Researcher: A phenylalanine on a short helix, with a methionine in the loop just before it, marks this site on a (2Fe-2S) ferredoxin domain-containing protein from a Spirochaetales bacterium. The starting design is a 91-residue minibinder.

The target sequence is MNGRKIVIEVCMGSSCFSRGNKRNLELLQEYLRQENLEHLVDLRGRLCSGSCKKGPNITIDGHLYSGVTPSLLKTLLETLRNGKGTEHG

The binder starts as HDDVFIPIEELIAELKKLFPKYIEEVKKNKYLTESEIELFIEIAEEFIDDVYDKADDNGGKITKKEYEKYIKDFKDMYNFFVKIYERRRKQ

In silico complex, binder last:
């Protein structure tokens, strides 16, 4: 249906949201807007079954990242952005 | 440095005002699918259940800072949830 998009799911359960995913979601949306990447990402909320003790949790293309800080998030997003422009033989 | 403590019942009271309001708004939202509405309800119920679990201790208290953070997080969760899906559908 749509072209290829990267699925990012942010846990919005009370524990993840309160432990940092509110801030992470703000940063994610702002980064995608500022870098003009909104068309490449299918951003979704999710509920992580209450396994938020390692939280906050974010899934990128099926890969779970736990304990996501704003610094880690920025690194993940920059890797994602640069992966589009990276040519591997 | 002096923490102000609030009985959890005050948090419950505020959430009793917000929870049904947000559920009604989400159900009326043209840009959300039925499964997205159900996801929101599950998320909101988890938020509320966590608070009700704390209130079940009766005499539980939170700092004013925690109260304000909980309320703001709940409101922000609602706003971000709606914004994610509305933006996708409008574009």
């Amino acid at each position: 249906m749509n072209g290829r998009k990267i699925v990012i799911e942010v846990c919005m359960g009370s524990s993840c949201f309160s432990r940092g995913n509110k801030r992470n979601l703000e940063l994610l949306q702002e980064y995608l807007r500022q870098e003009n990447l909104e068309h490449l990402v299918d951003l979704r909320g999710r509920l992580c079954s209450g396994s938020c003790k390692k939280g906050p949790n974010i899934t990128i293309d099926g890969h779970l990242y736990s304990g996501v800080t704003p610094s880690l998030l920025k690194t993940l997003l920059e890797t994602l952005r640069n992966g589009k422009g990276t040519e591997h033989g | 440095h002096d923490d102000v403590f609030i009985p959890i019942e005050e948090l419950i009271a505020e959430l009793k005002k917000l929870f049904p309001k947000y559920i009604e708004e989400v159900k009326k939202n043209k840009y959300l699918t039925e499964s997205e509405i159900e996801l929101f309800i599950e998320i909101a119920e988890e938020f509320i259940d966590d608070v009700y679990d704390k209130a079940d201790d009766n005499g539980g208290k939170i700092t004013k800072k925690e109260y304000e953070k909980y309320i703001k997080d709940f409101k922000d969760m609602y706003n971000f949830f709606v914004k994610i899906y509305e933006r996708r559908r409008k574009q």

How do they meet?

Modeller: All the structures and binding effects here are model predictions, with no experiment behind them. The binder's second and third helices cover that pair, target F17 and M12, along with target L25, L43 and L47. Target K22, E26, R44 and R46 add charges nearby.

Researcher: The first trial makes the binder mutations I43V/D76N/F80L. I43 packs against target M12 and L47, D76 touches target F17 and forms a salt bridge with K22, and F80 rests on target L25 and E26. What happens?

Modeller: The variant is predicted to bind worse, so the start remains the running best. V43 keeps its partners and L80 adds target F17 and K22, while N76 loses the salt bridge. Valine may fill its space less well, but the three effects cannot be separated.

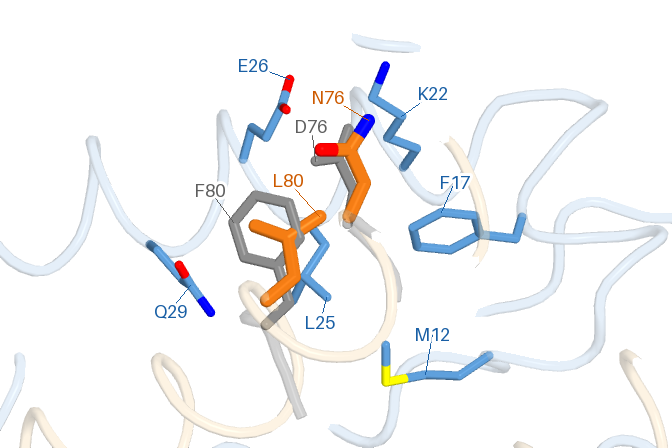
Binder F80L and D76N near target F17, K22, L25 and E26, with old side chains gray, new ones orange and target residues blue. These views use one predicted model apiece and draw its polar contacts as dashes; only those that persist from model to model count as bonds in the text.

Researcher: What about F80P alone, at that contact with target L25 and E26?

Modeller: Predicted binding is far weaker, and no reliable pose emerges. Proline lacks the backbone NH a helix needs, so it probably distorts the third helix.

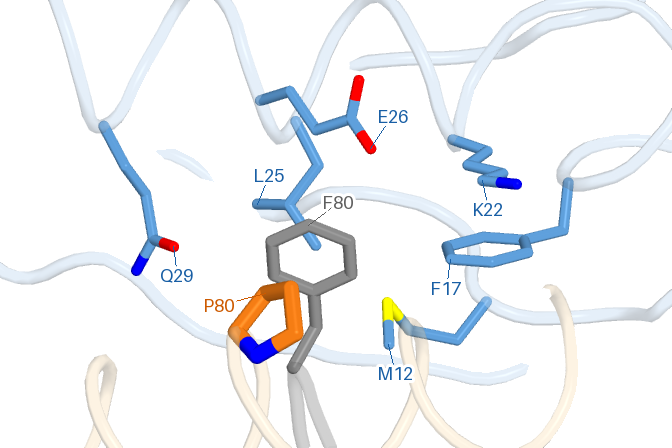
Binder F80P near target F17, L25 and E26.

Researcher: In D73Q/M77L, D73 starts in a salt bridge with target K22, and M77 lies against target M12 and F17.

Modeller: Computed binding is about the same. L77 keeps both contacts, while Q73 only grazes target S18. Leucine seems an adequate substitute, and this salt bridge looks dispensable. Neither mutation is kept.

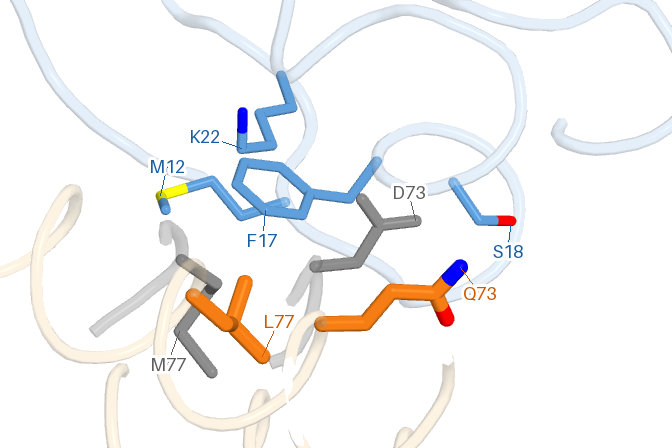
Binder M77L and D73Q near target M12, F17, S18 and K22.

Researcher: And E46L/M77F/K83T? Besides that M77 contact, E46 brushes target G13, S14 and L47, and K83 brushes target Q29.

Modeller: The modelled interface deteriorates sharply, leaving no trustworthy pose. A rigid ring at 77 may crowd target M12 and F17, though the other mutations could be responsible.

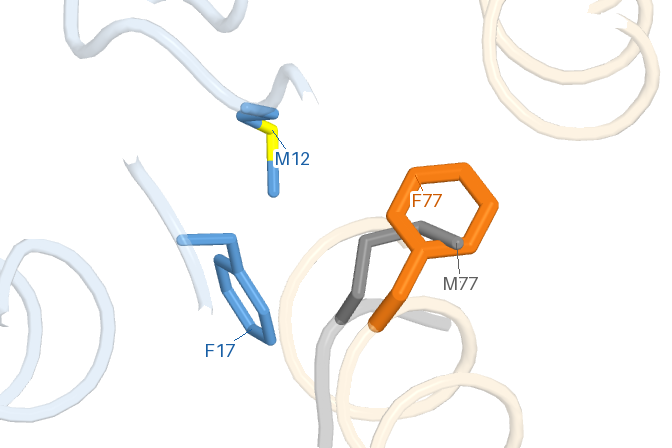
Binder M77F near target M12 and F17.

Researcher: E46Q/F80R/I84H changes the lightly touching E46, F80 on target L25 and E26, and I84 on target L25 and L43.

Modeller: That is computed to be highly unfavorable, and the binder's placement becomes uncertain. Putting polar groups on both sides of the contact with target L25 may be costly, but no mutation is isolated.

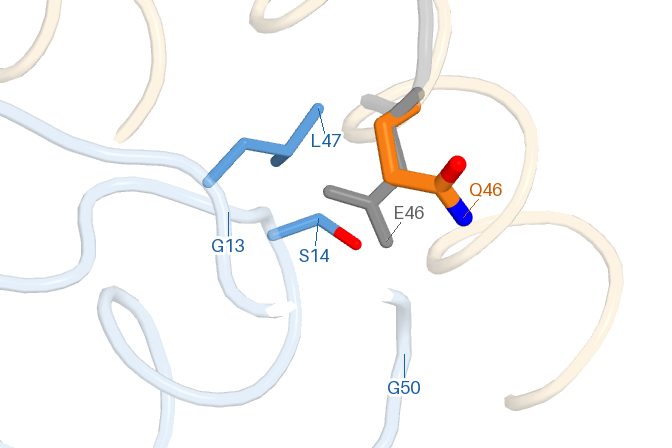
Binder E46Q near target G13, S14 and L47, with the variant laid onto the earlier design's pose.

Researcher: How does E42W/K72D/I84Y fare? E42 skims target L47, K72 sits near the like charge of target K22, and I84 meets target L25 and L43.

Modeller: Computed binding goes down a long way, without a dependable pose. Tyrosine, like histidine, may fit poorly where isoleucine sits, although both come with other changes.

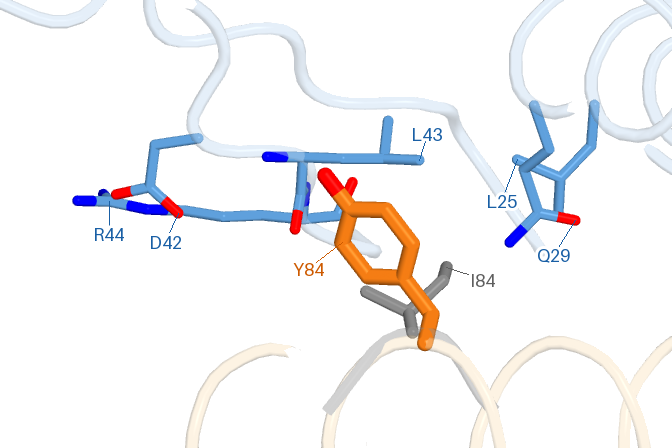
Binder I84Y near target L25, L43 and R44, with the variant overlaid on the earlier design's pose.

Researcher: Take E46K/F81T/R87Y. E46 lies lightly by the target's G13 and S14, F81 packs against target M12, and R87 just reaches target E38.

Modeller: It is predicted to bind much worse, and the model cannot settle on a pose. Threonine could leave target M12 poorly covered. Every variant that changes E46 also fares badly, though none changes it alone. The start is still the running best.

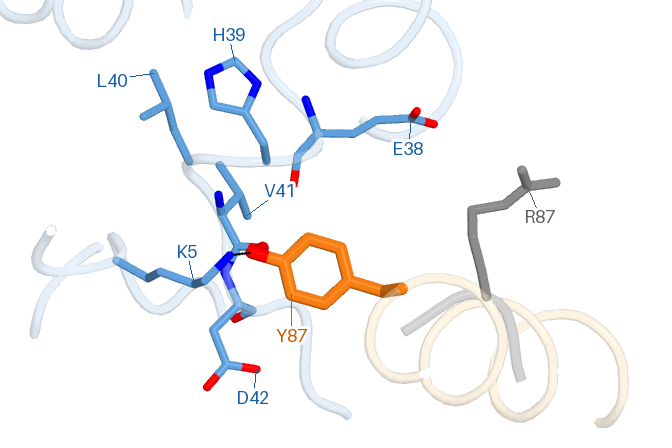
Binder R87Y near target E38, H39 and D42.

Researcher: What does F47W do, where the binder's phenylalanine lies against target S14 and F17?

Modeller: Predicted binding is far stronger, and this becomes the running best. W47 keeps both contacts, adds target G13 and hydrogen-bonds to the backbone of target M12. The likely reason is that tryptophan offers a broader ring together with an NH donor, which phenylalanine lacks.

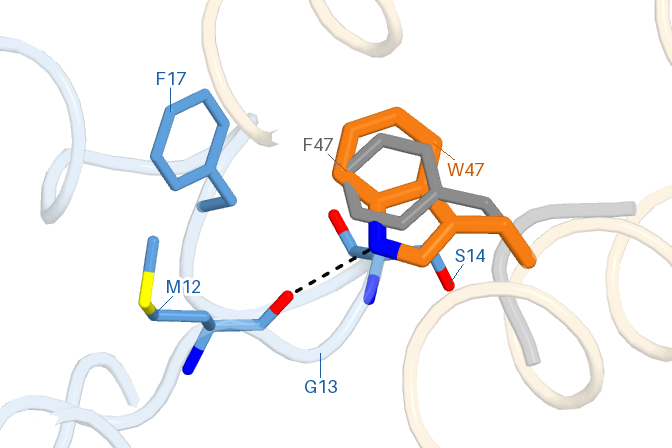
Binder F47W near target M12, G13, S14 and F17.

Researcher: On that background, E42Q/K69R alters residues that only graze the target, at L47 and S18 respectively.

Modeller: The modelled interface is essentially unchanged. Q42 stays marginal and R69 finds no lasting partner, so both seem peripheral. The running best stays.

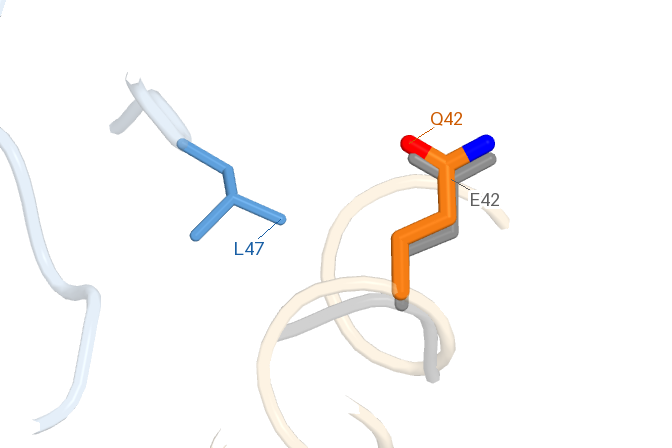
Binder E42Q near target L47.

Researcher: And Y70R, where the tyrosine makes slight contact with target S14?

Modeller: It is computed to be roughly neutral and is not kept. R70 has no stable contact, suggesting that the tyrosine contributes little.

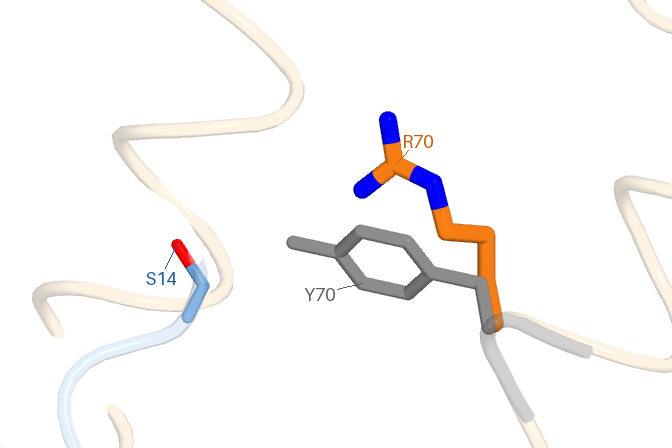
Binder Y70R near target S14.

Researcher: L39F replaces a leucine resting on target R46.

Modeller: Predicted binding hardly moves. F39 touches target G45 as well as R46, but extra hydrophobic bulk apparently earns nothing here, and leucine stays.

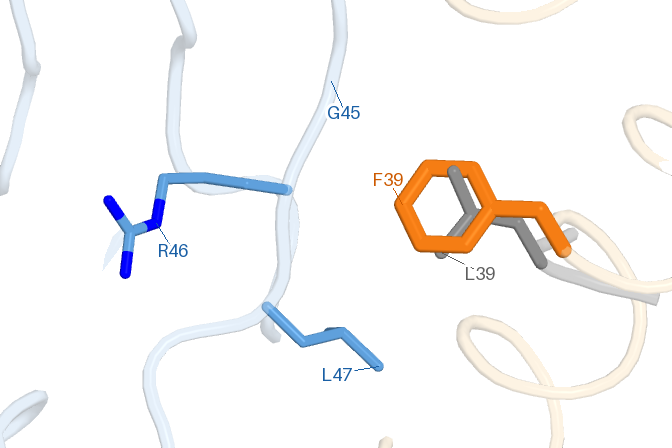
Binder L39F near target G45, R46 and L47.

Researcher: What about K17S/F80L? Binder K17, in the first helix, has no steady partner, and F80 now touches target F17, L25, E26 and Q29.

Modeller: The modelled interface improves, and both mutations join the running best. S17 remains out of contact, and L80 keeps target F17, L25 and E26 but loses Q29. These contacts do not explain the gain. F80L also appears in the unfavorable first trial, so its effect may depend on the surrounding sequence.

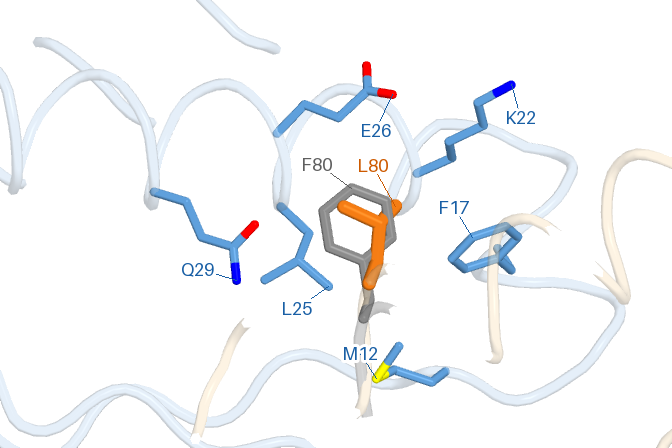
Binder F80L near target F17, L25, E26 and Q29.

Researcher: In E42K/D73S, E42 skims target L47, and D73 now leans on target F17.

Modeller: Computed binding stays about level, so neither is adopted. K42 is still marginal, S73 scarcely reaches target F17, and binder L80 loses target L25. The acids at 42 and 73 seem replaceable.

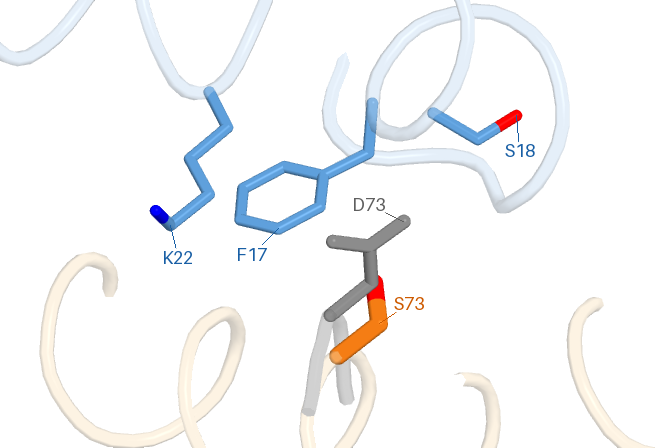
Binder D73S near target F17, S18 and K22.

Researcher: Y85H changes a tyrosine hydrogen-bonded to the backbone of target G45.

Modeller: The variant is predicted to bind about as well, and tyrosine stays. H85 preserves the bond and packs against target R44, so either polar ring seems able to serve this strand.

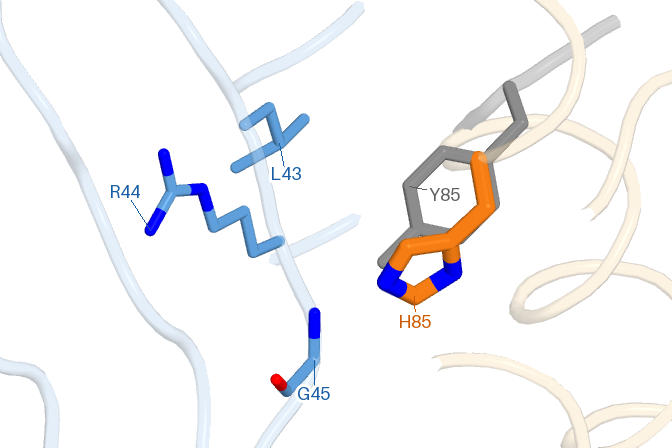
Binder Y85H near target L43, R44 and G45.

Researcher: And M77A/Y85H, which pairs that mutation with a change to the methionine on target M12 and F17?

Modeller: Predicted binding is again similar, and the running best holds. H85 behaves as before, while A77 keeps target F17 but loses M12. Position 77 apparently tolerates shrinking, perhaps because binder I43, W47 and F81 also meet target M12.

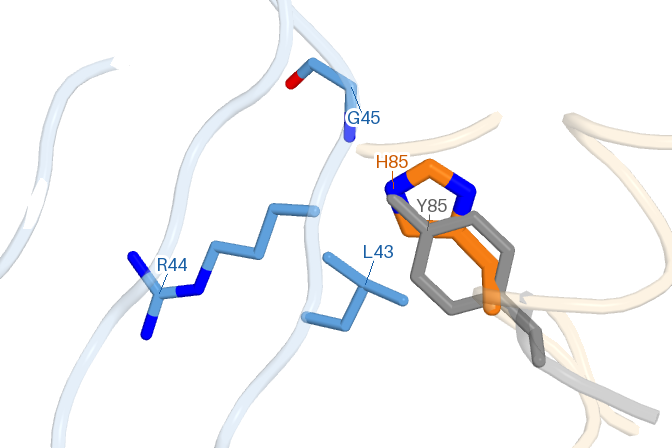
Binder Y85H near target L43, R44 and G45.

Researcher: Consider L39E/K72L/R88A. L39 rests on target R46 and K72 is near target K22. R88 has a salt bridge with target D42 and a hydrogen bond to the backbone of target L43.

Modeller: Computed binding goes up, making this the running best. E39 still packs against target R46 and gains a hydrogen bond to the backbone of target L47, while L72 and A88 have no steady contacts. Binder E36 forms a salt bridge with target R44, binder I43 reaches target R46, and binder F81 reaches target G45. A more negative binder plausibly suits this lysine- and arginine-bearing surface, but the credit belongs to the set.

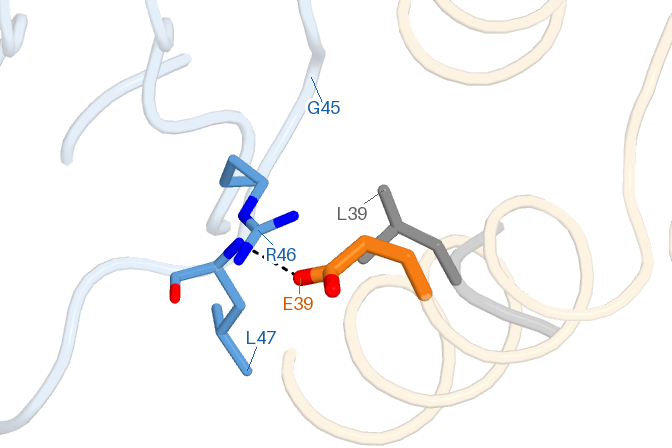
Binder L39E near target G45, R46 and L47.

Researcher: What does L80E do, with the leucine now against target F17 and E26?

Modeller: It is computed to be about neutral and is not carried forward. E80 keeps target F17 but sits near the like charge of target E26. Its methylene groups may supply enough packing to offset that.

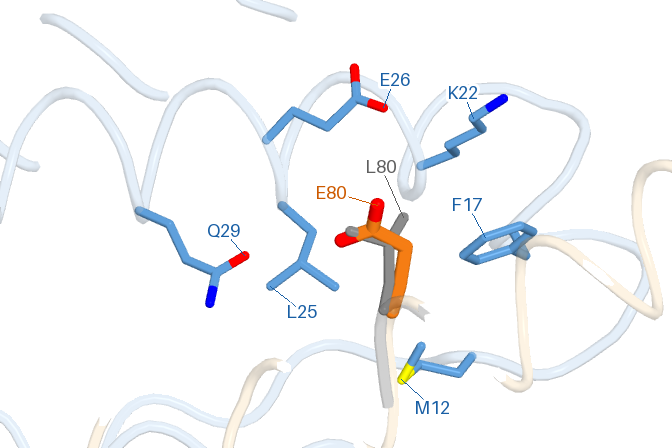
Binder L80E near target F17, K22 and E26.

Researcher: E42M/D76Q/L80E combines that mutation with changes to E42, barely on target L47, and D76, which touches target F17 and forms a salt bridge with K22.

Modeller: Predicted binding shows little change. M42 stays marginal, E80 sits as before, and Q76 keeps its packing without the salt bridge. Binder Y70 and R87 gain hydrogen bonds to target S14 and Q29, while binder E46 loses one to S14. These exchanges may roughly cancel.

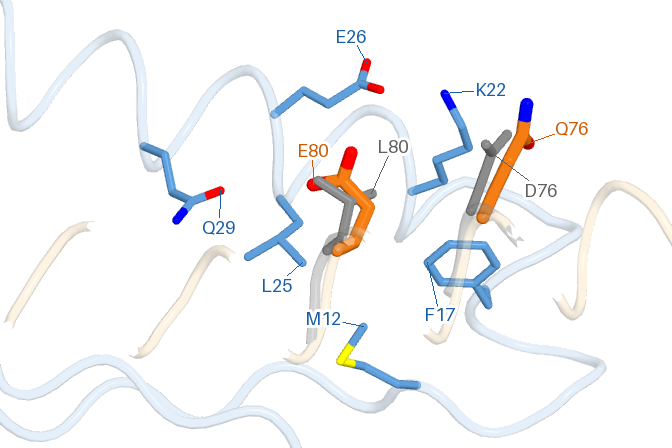
Binder L80E and D76Q near target F17, K22 and E26.

Researcher: Which design is best overall?

Modeller: The one carrying K17S/L39E/F47W/K72L/F80L/R88A. It is predicted to bind far better than the start, with a confidently modelled interface.

Its sequence is HDDVFIPIEELIAELKSLFPKYIEEVKKNKYLTESEIEEFIEIAEEWIDDVYDKADDNGGKITKKEYEKYILDFKDMYNLFVKIYERARKQ

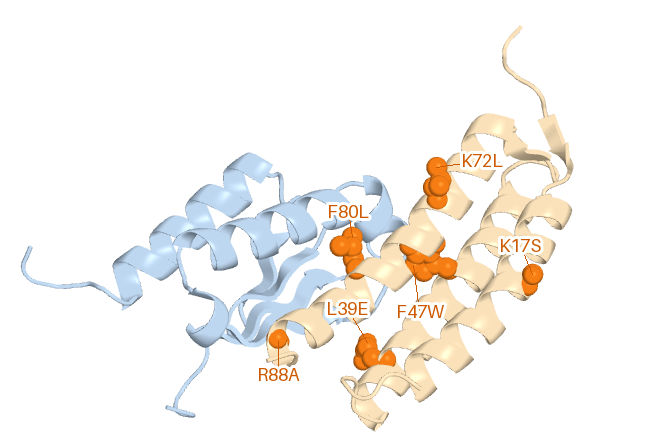
The final complex, with the target pale blue, the binder pale orange and side chains that differ from the start as orange spheres.

Researcher: What does this target want from a binder?

Modeller: Most clearly, the predictions favor tryptophan at binder position 47, covering target G13, S14 and F17 and hydrogen-bonding to the M12 backbone. Around it, the best design places hydrophobic I43, M77 and F81 on target M12, L80 on target F17, and I84 on target L25 and L43. Binder E46 and D50 hydrogen-bond to target S14, and tyrosine or histidine at 85 meets the target G45 backbone.

The predictions also lean toward acids at binder 36 and 39, facing target R44 and R46, with no positive charge at 72 or 88, though that evidence comes from a combined change. Binder positions 42, 69, 70 and 73 look permissive, and the salt bridges to target K22 seem replaceable. Avoid proline at 80. Be wary of rings at 77 or 84, arginine at 80, threonine at 81 and replacing E46, since each appears only in combinations predicted to bind far worse.